Edits to a minibinder against a Caldicellulosiruptor MarR family regulator

The target is a MarR family transcriptional regulator from Caldicellulosiruptor.

Target sequence: MELREKKIKLLKLLKEVSIKVRDALKYRGDDVEIPASHWMIMSVLDKNGEMKVGDLSNVLGLSNSTVSGILDKLEKLGYIERSRSTEDRRVVWVRTTQKFKDSLKKHFKEAEKQFENLLSKATEQEIDKIIEGFETLKNILDREQLEKF

Starting binder, the initial reference: PPSHFLFFFAVRSMDSETRARLVRFYRKIRRRRRRRRGDDDDDDEEEEEIDEEVFDLAFLLAMLYKALGKPAFDIALELLEEQ

Folding the sequences together gives this model.
Amino acid sequence: MELREKKIKLLKLLKEVSIKVRDALKYRGDDVEIPASHWMIMSVLDKNGEMKVGDLSNVLGLSNSTVSGILDKLEKLGYIERSRSTEDRRVVWVRTTQKFKDSLKKHFKEAEKQFENLLSKATEQEIDKIIEGFETLKNILDREQLEKF
Amino acid sequence: PPSHFLFFFAVRSMDSETRARLVRFYRKIRRRRRRRRGDDDDDDEEEEEIDEEVFDLAFLLAMLYKALGKPAFDIALELLEEQ
């Protein structure tokens, strides 16, 4: 196999592995599923703490109406709460709730369990080979980025 | 879901510029897929399907960032945007 063909195969494997990992990590319980766009909003909000709705829209590059619709759904689920500023009634603050923070703990436990199951049949030698491969790839990519600059 | 959890923490770990680029990518691909389908009436299951397909790409980018760093994210993002 030529080097060019090996590089193409590597890229395909990275994509295929990512899809397989995501599929293996999907939760199929009765819980209401939160779309990916909602998780992006939750990530920004949790990172920054309390935010104005307008600032959240700007950071995400989404319209105010789009963000408002997403916040309505998240508020119904109990994951966020809104409050109106007493100083300027046009200002609405948004923050994550304790229910959301508790949900993070639950998901972390589930992720740990599923990672253990996903690789439960892998040998230590197989895991070591995978780690070595990813470390090599990371080093290559880090060198390429530095040379660009 | 555990995949959403991994996505959440990967995105949370990004610097603000990288996170903004991921959001713009998500919006760009989502808009492109909507135009291709020609839908002007959104039902919840159809929106969920489109969101999940775009999420597969966003998840790949987030995992590359966590596993291999910003250079892997930048390269993968550029390649995916050209499609």

Nothing is measured in the laboratory: every structure and outcome here is a computed prediction.

Relative to the reference, F8Y with A72K makes a poorer predicted binder. Binder Phe8 sits among target Trp39, Met42, Ser43, Asp46, Phe100 and Leu104, while binder Ala72 only grazes target Leu141. An added hydroxyl may suit this largely hydrophobic pocket badly, but the mutant cannot be placed reliably and either edit could be responsible.

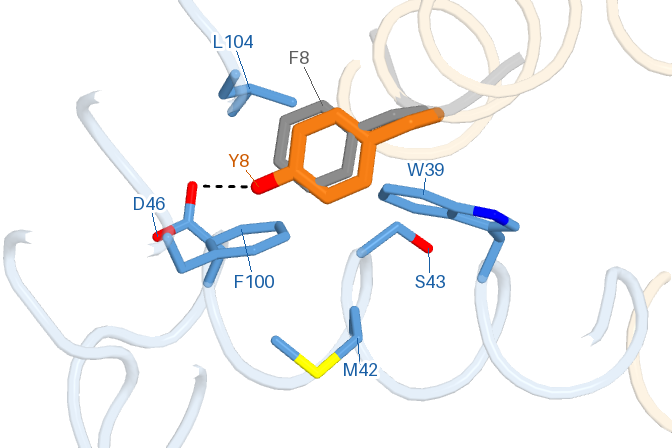
F8Y, with the old side chain gray, the new one orange, and target Trp39, Met42, Ser43, Asp46, Phe100 and Leu104 blue. Dashes in these pictures mark polar contacts in a single prediction; the text counts only contacts that most of the models share.

With R12K and F59Y included, the binder is expected to underperform the reference. Binder Arg12 forms a salt bridge with target Asp46, and binder Phe59 rests against target Arg22. Lysine keeps the charge with less reach and tyrosine adds polarity, but the mutant's position is too uncertain to show which matters.

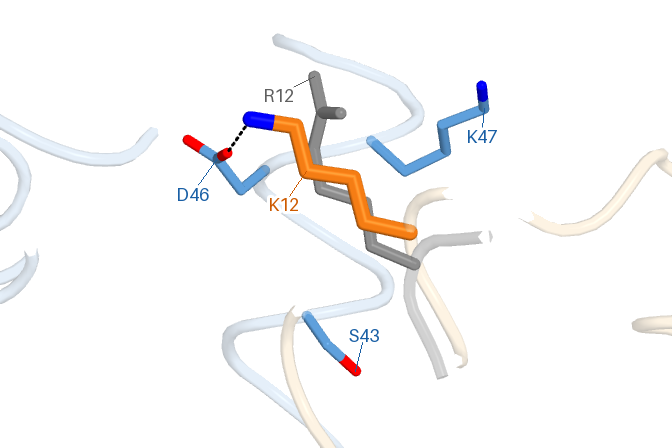
R12K near target Ser43, Asp46 and Lys47.

Mutant F9Y is predicted to be strongly affinity-enhancing. In the binder's first helix, Phe9 touches target Leu104, whereas Tyr9 also reaches target Phe108. Binder Pro1 and His4 gain contact with target Glu33, and binder Phe7 with target Ala36. No hydrogen bond appears for the hydroxyl, so better seating of the helix is a possible explanation. This mutant becomes the reference.

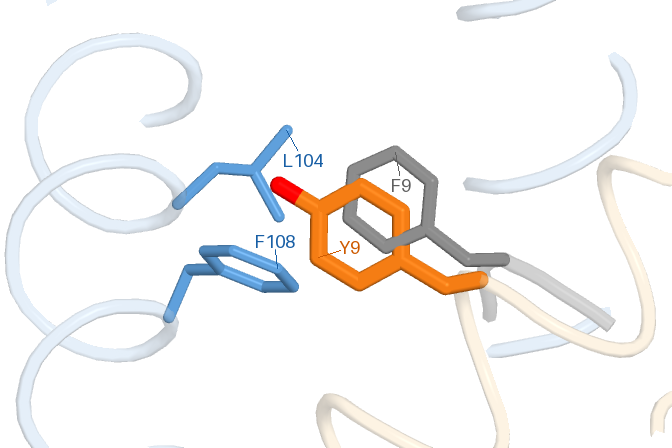
F9Y beside target Leu104 and Phe108.

R27A amounts to a downgrade in predicted binding. Arg27, in the binder's second helix, lies against target loop residue Leu62, while alanine touches target Leu60 instead. The first helix also loses its contacts with target Glu33 and Ala36, suggesting that the long side chain helps position the whole binder. The reference stands.

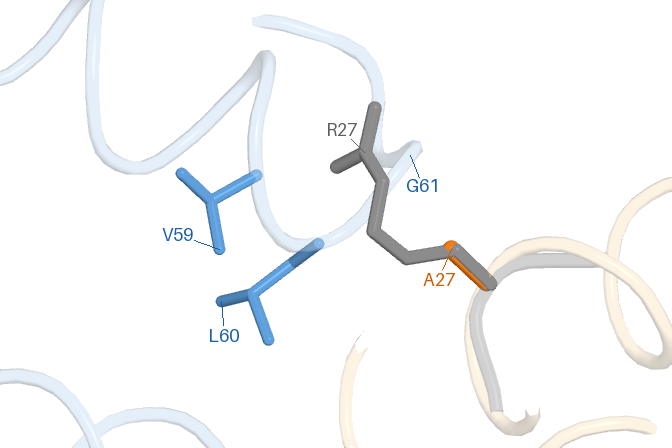
R27A near target Val59, Leu60 and Gly61, with the old binder laid onto the new pose.

Compared with the reference, E48R with L60I gives a much poorer predicted binder. Binder loop residue Glu48 touches target Pro35 and hydrogen-bonds to target Ser37, but arginine finds no lasting partner. In the binder's third helix, Ile60 keeps target Ser18 and loses target Lys15. Both the charge reversal and the altered branching may contribute.

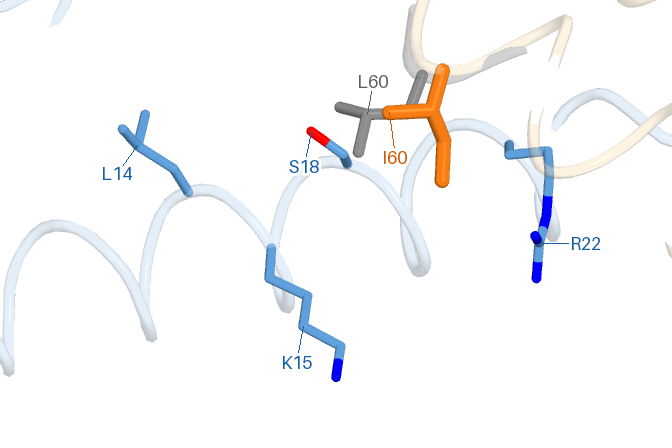
L60I near target Leu14, Lys15, Ser18 and Arg22.

A binder carrying P2A and Y9K is predicted to fall short of the reference. Binder Ala2 gains a backbone hydrogen bond with target Leu25 but gives up proline's contacts with target Lys26 and Tyr27. Binder Lys9 retains target Phe108 and loses Leu104. Each edit removes a ring, and the reduced packing plausibly outweighs the new bond.

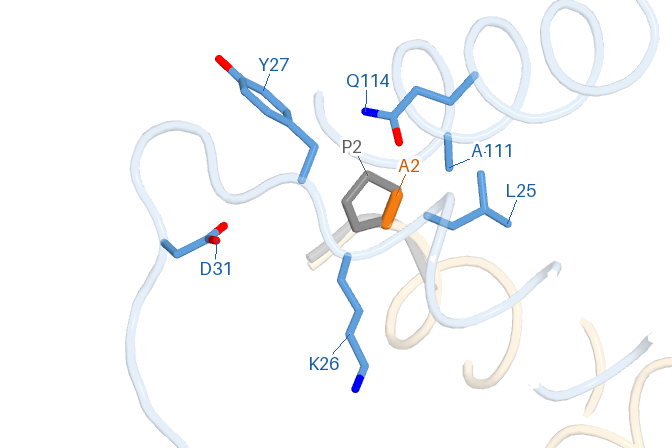
P2A among target Leu25, Lys26, Tyr27, Asp31, Ala111 and Gln114.

The mutant with F5L and R12Y is classed as strongly affinity-lowering in the prediction. Binder Leu5 still meets target Trp39 and His107 but no longer reaches Leu104. Binder Tyr12 stays beside target Asp46 and Lys47, without arginine's salt bridge or its hydrogen bond to the Asp46 backbone. Aromatic packing and charge pairing are lost together, so their costs cannot be separated.

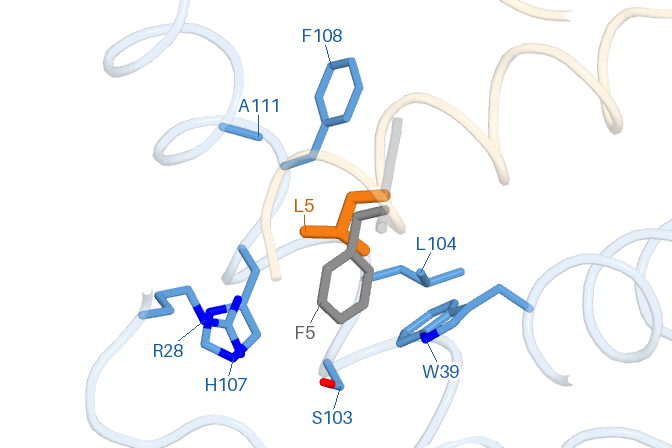
F5L near target Trp39, Ser103, Leu104, His107 and Phe108.

Y26F with I75V represents a large downgrade in modelled binding. Binder Tyr26, in the second helix, covers target Ala36, Ser37 and Met40, while binder Ile75 only brushes target Leu141. Tyr26's closer involvement makes it the likelier cause, although the mutant yields no dependable binding arrangement.

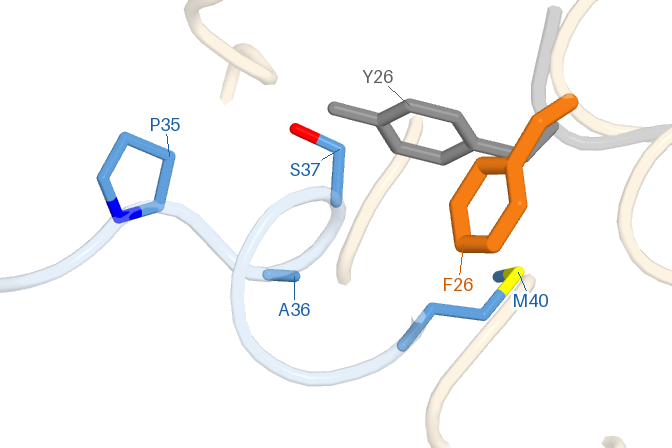
Y26F beside target Pro35, Ala36, Ser37 and Met40.

Relative to the reference, Y26F alone also makes a much poorer predicted binder, again with an uncertain placement. Removing the hydroxyl is therefore sufficient for a large loss. Binder Tyr26 shows no hydrogen bond to the target, so the contacts leave this sensitivity unexplained.

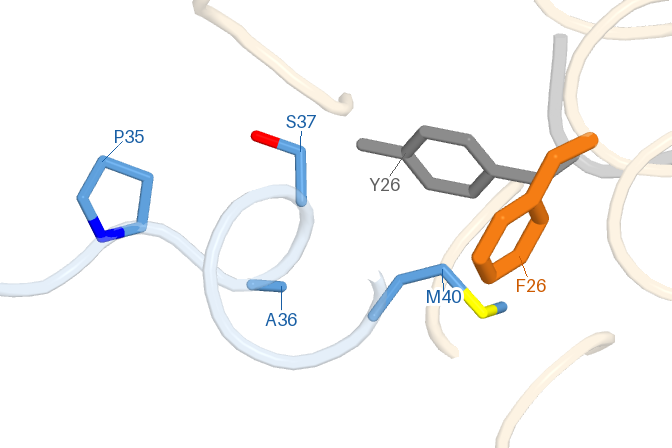
Y26F as a single edit, with target Pro35, Ala36, Ser37 and Met40.

With P1S and H4G included, the binder is expected to outbind the reference. Binder Pro1 only leans on target Asp31 and Glu33, whereas Ser1 hydrogen-bonds to Glu33 through both backbone and side chain. Binder Gly4 gives up histidine's hydrogen bond to target Trp39 and most of its packing. A polar terminus with more room nearby may suit this acidic target loop, though neither edit is isolated. Both enter the reference.

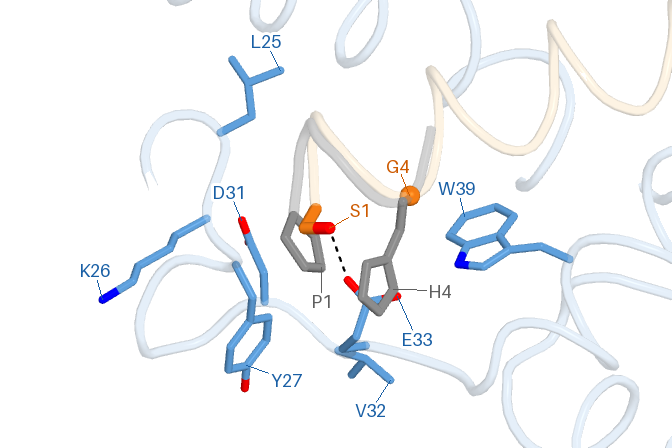
P1S and H4G near target Lys26, Asp31, Val32, Glu33 and Trp39.

Mutant E48L is predicted to be strongly affinity-lowering. Binder Glu48 touches target Pro35 and His38 and hydrogen-bonds to Ser37, while leucine merely skims Pro35. Arginine also lacks this bond, which suggests that the site needs a hydrogen-bond acceptor such as the carboxylate. The reference is unchanged.

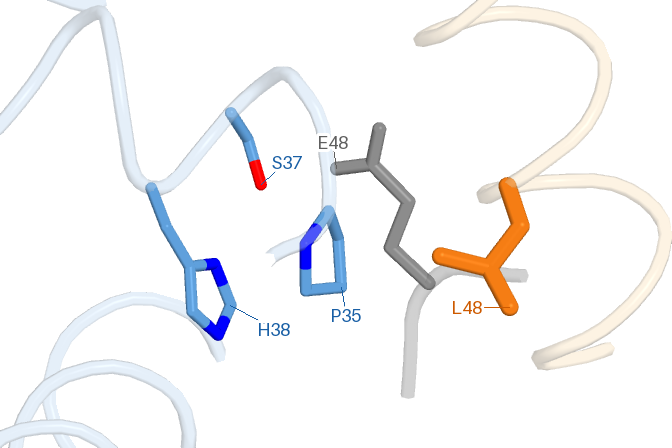
E48L beside target Pro35, Ser37 and His38.

S3G with F8N is a downgrade in predicted binding. Binder Gly3 loses serine's contacts with target Arg22 and Leu25, including a backbone hydrogen bond to Leu25. Binder Asn8 hydrogen-bonds to the backbone of target Trp39 and Ser43 but no longer touches Asp46 or Leu104. The small amide probably underfills the pocket, and glycine may also loosen the helix.

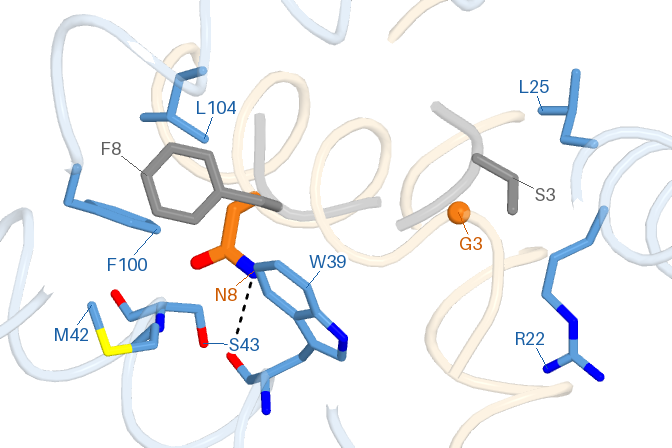
F8N and S3G with target Arg22, Leu25, Trp39, Met42, Ser43, Phe100 and Leu104.

Against the reference, F5Y with F8N gives a poorer predicted binder. Binder Tyr5 keeps phenylalanine's partners and adds a hydrogen bond to target Ser103. Binder Asn8 bonds to target Ser43 but loses Trp39, Met42, Asp46 and Phe100. The polar gains apparently fail to repay the lost hydrophobic burial.

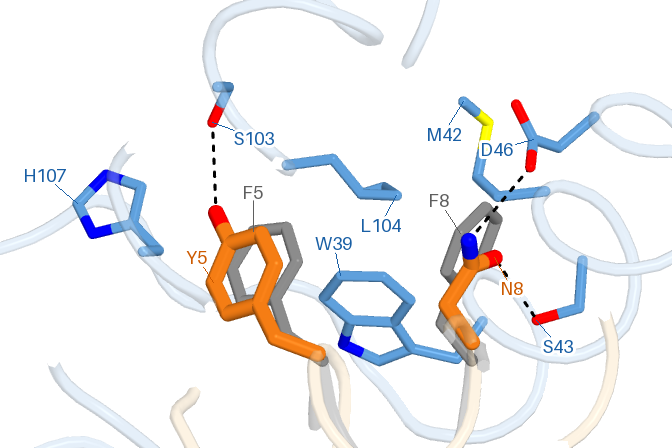
F8N and F5Y among target Trp39, Met42, Ser43, Asp46, Ser103, Leu104 and His107.

A binder carrying E48L and F55A is expected to underperform the reference by a wide margin. These edits remove binder Glu48's link to target Ser37 and the Phe55 ring that touches target Arg22, Ala36 and Trp39. No trustworthy complex emerges, and because E48L is very costly alone, the effect of F55A remains unknown.

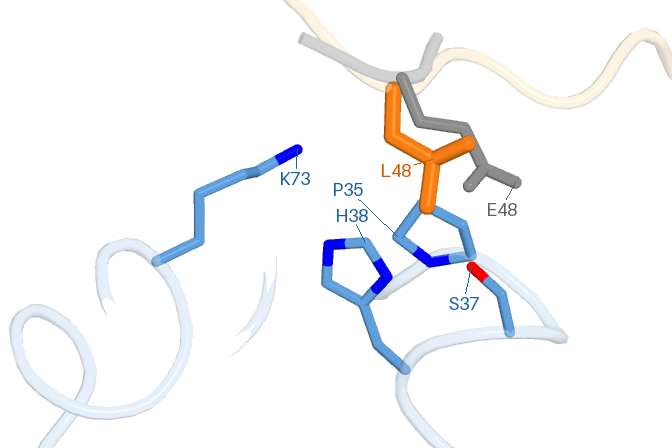
E48L near target Pro35, Ser37, His38 and Lys73, with the mutant laid onto the earlier design's pose.

The mutant with L60N and A72V is computed to be strongly affinity-lowering. Binder Leu60 spans target Leu14, Lys15 and Ser18, whereas asparagine touches only Ser18 and Ile19. Binder Val72 meets target Leu141 more fully, but binder Leu68 loses target Lys138. Reduced nonpolar coverage at position 60 is a plausible cause, though it is not isolated.

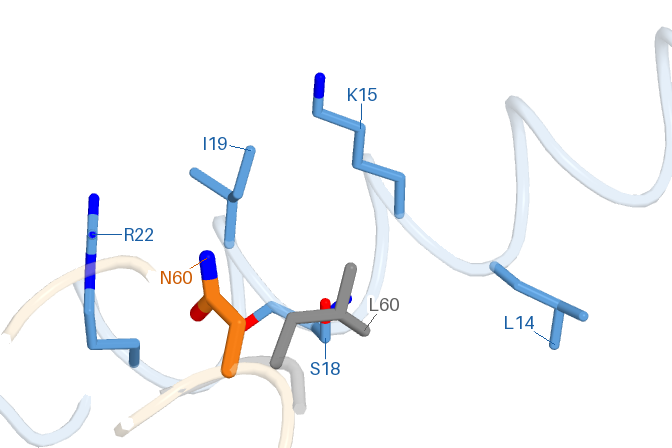
L60N near target Leu14, Lys15, Ser18, Ile19 and Arg22.

L60Y with M63F is an upgrade in predicted binding. Binder Tyr60 keeps target Leu14, Lys15 and Ser18, and binder Phe63 reaches Ser18 where methionine has no persistent contact. Binder Phe59 gains target Ser18 and Val21, and binder Leu64 gains target Leu14. Together the two rings appear to broaden the packing between these helices, and both enter the reference.

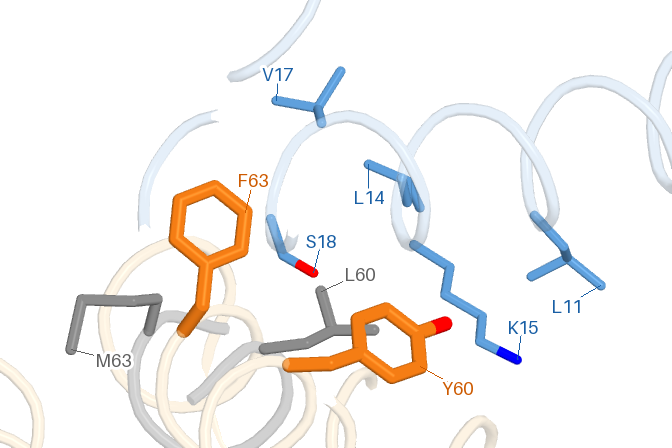
L60Y and M63F along target Leu11, Leu14, Lys15, Val17 and Ser18.

Relative to the reference, V23L with F59Y makes a much poorer predicted binder. Binder Leu23 trades valine's contacts with target Met40, Leu60 and Leu62 for Val44. Binder Tyr59 hydrogen-bonds to the backbone of target Ser18 and Arg22 but loses Val21. The binder shifts on the target, suggesting that one or both larger side chains fit poorly.

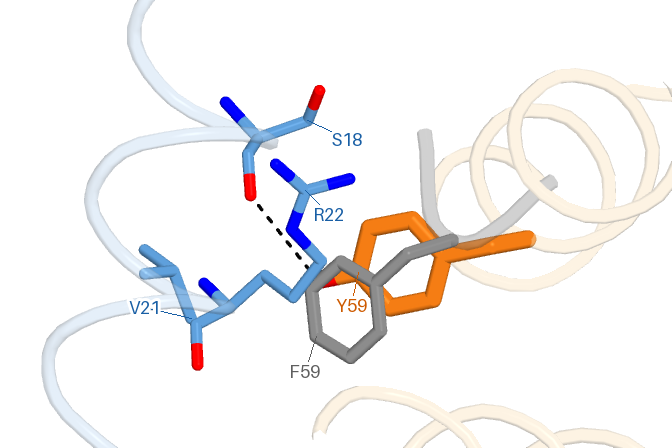
F59Y beside target Ser18, Val21 and Arg22.

With R27A and K70E included, the binder is expected to trail the reference by far. Binder Ala27 touches target Leu60 but loses arginine's contact with Leu62 and its hydrogen bond to the Gly61 backbone. Binder position 70 has no stable partner with either charge. The binder shifts and its Ser1 releases target Glu33. The earlier single edit implicates R27A, although K70E may add to the loss.

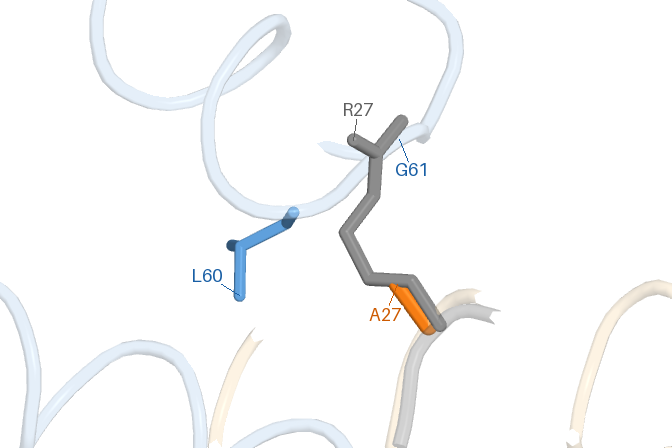
R27A near target Leu60 and Gly61, with the old binder laid onto the new pose.

Applied to the current reference, F5Y with F8N is predicted to be strongly affinity-lowering. Binder Tyr5 again hydrogen-bonds to target Ser103, and binder Asn8 to target Ser43, while Asn8 lacks phenylalanine's contacts with target Met42, Asp46 and Phe100. Binder Ser1 also loses its bonds to target Glu33. The result is again consistent with an underfilled pocket.

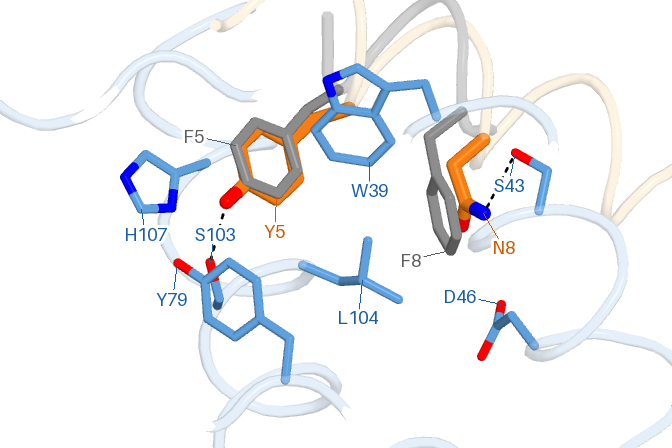
F8N and F5Y with target Trp39, Ser43, Asp46, Tyr79, Ser103, Leu104 and His107.

The best design carries P1S, H4G, F9Y, L60Y and M63F. It is predicted to bind far better than the starting binder, and its interface is modelled with confidence.

Final binder: SPSGFLFFYAVRSMDSETRARLVRFYRKIRRRRRRRRGDDDDDDEEEEEIDEEVFDLAFYLAFLYKALGKPAFDIALELLEEQ

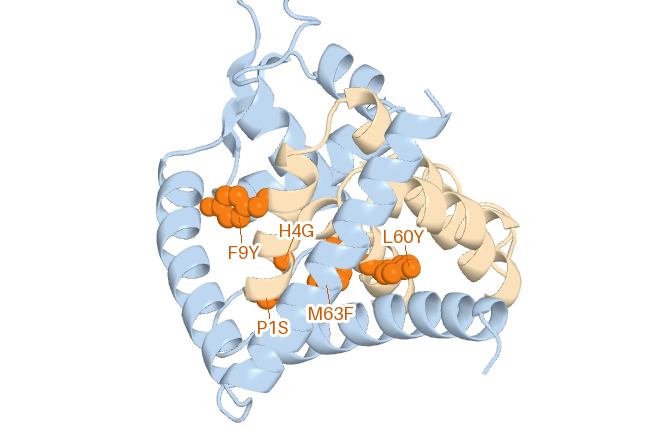
The final complex, with the target pale blue, the binder pale orange and the side chains that differ from the start as orange spheres.

The predictions favor an aromatic first helix in the binder, with Phe5 against target Trp39 and His107, Phe8 in the pocket lined by target Met42, Phe100 and Leu104, and Tyr9 against target Phe108. They also favor binder Tyr26, hydroxyl included, over target Ala36, Ser37 and Met40, and binder Phe59, Tyr60 and Phe63 along the target helix from Leu14 to Arg22.

The favored polar anchors are binder Ser1, introduced with Gly4, at target Glu33, binder Arg12 at target Asp46, binder Arg27 at the target's Gly61 and Leu62 loop, and binder Glu48 at target Ser37. Single edits argue most directly against removing the binder's Tyr26 hydroxyl, shortening Arg27 or replacing Glu48 with leucine. Paired edits give less certain grounds for avoiding asparagine at binder positions 8 and 60 and extra bulk at 23 and 59. On this target, a new hydrogen bond is generally not predicted to compensate for lost hydrophobic packing.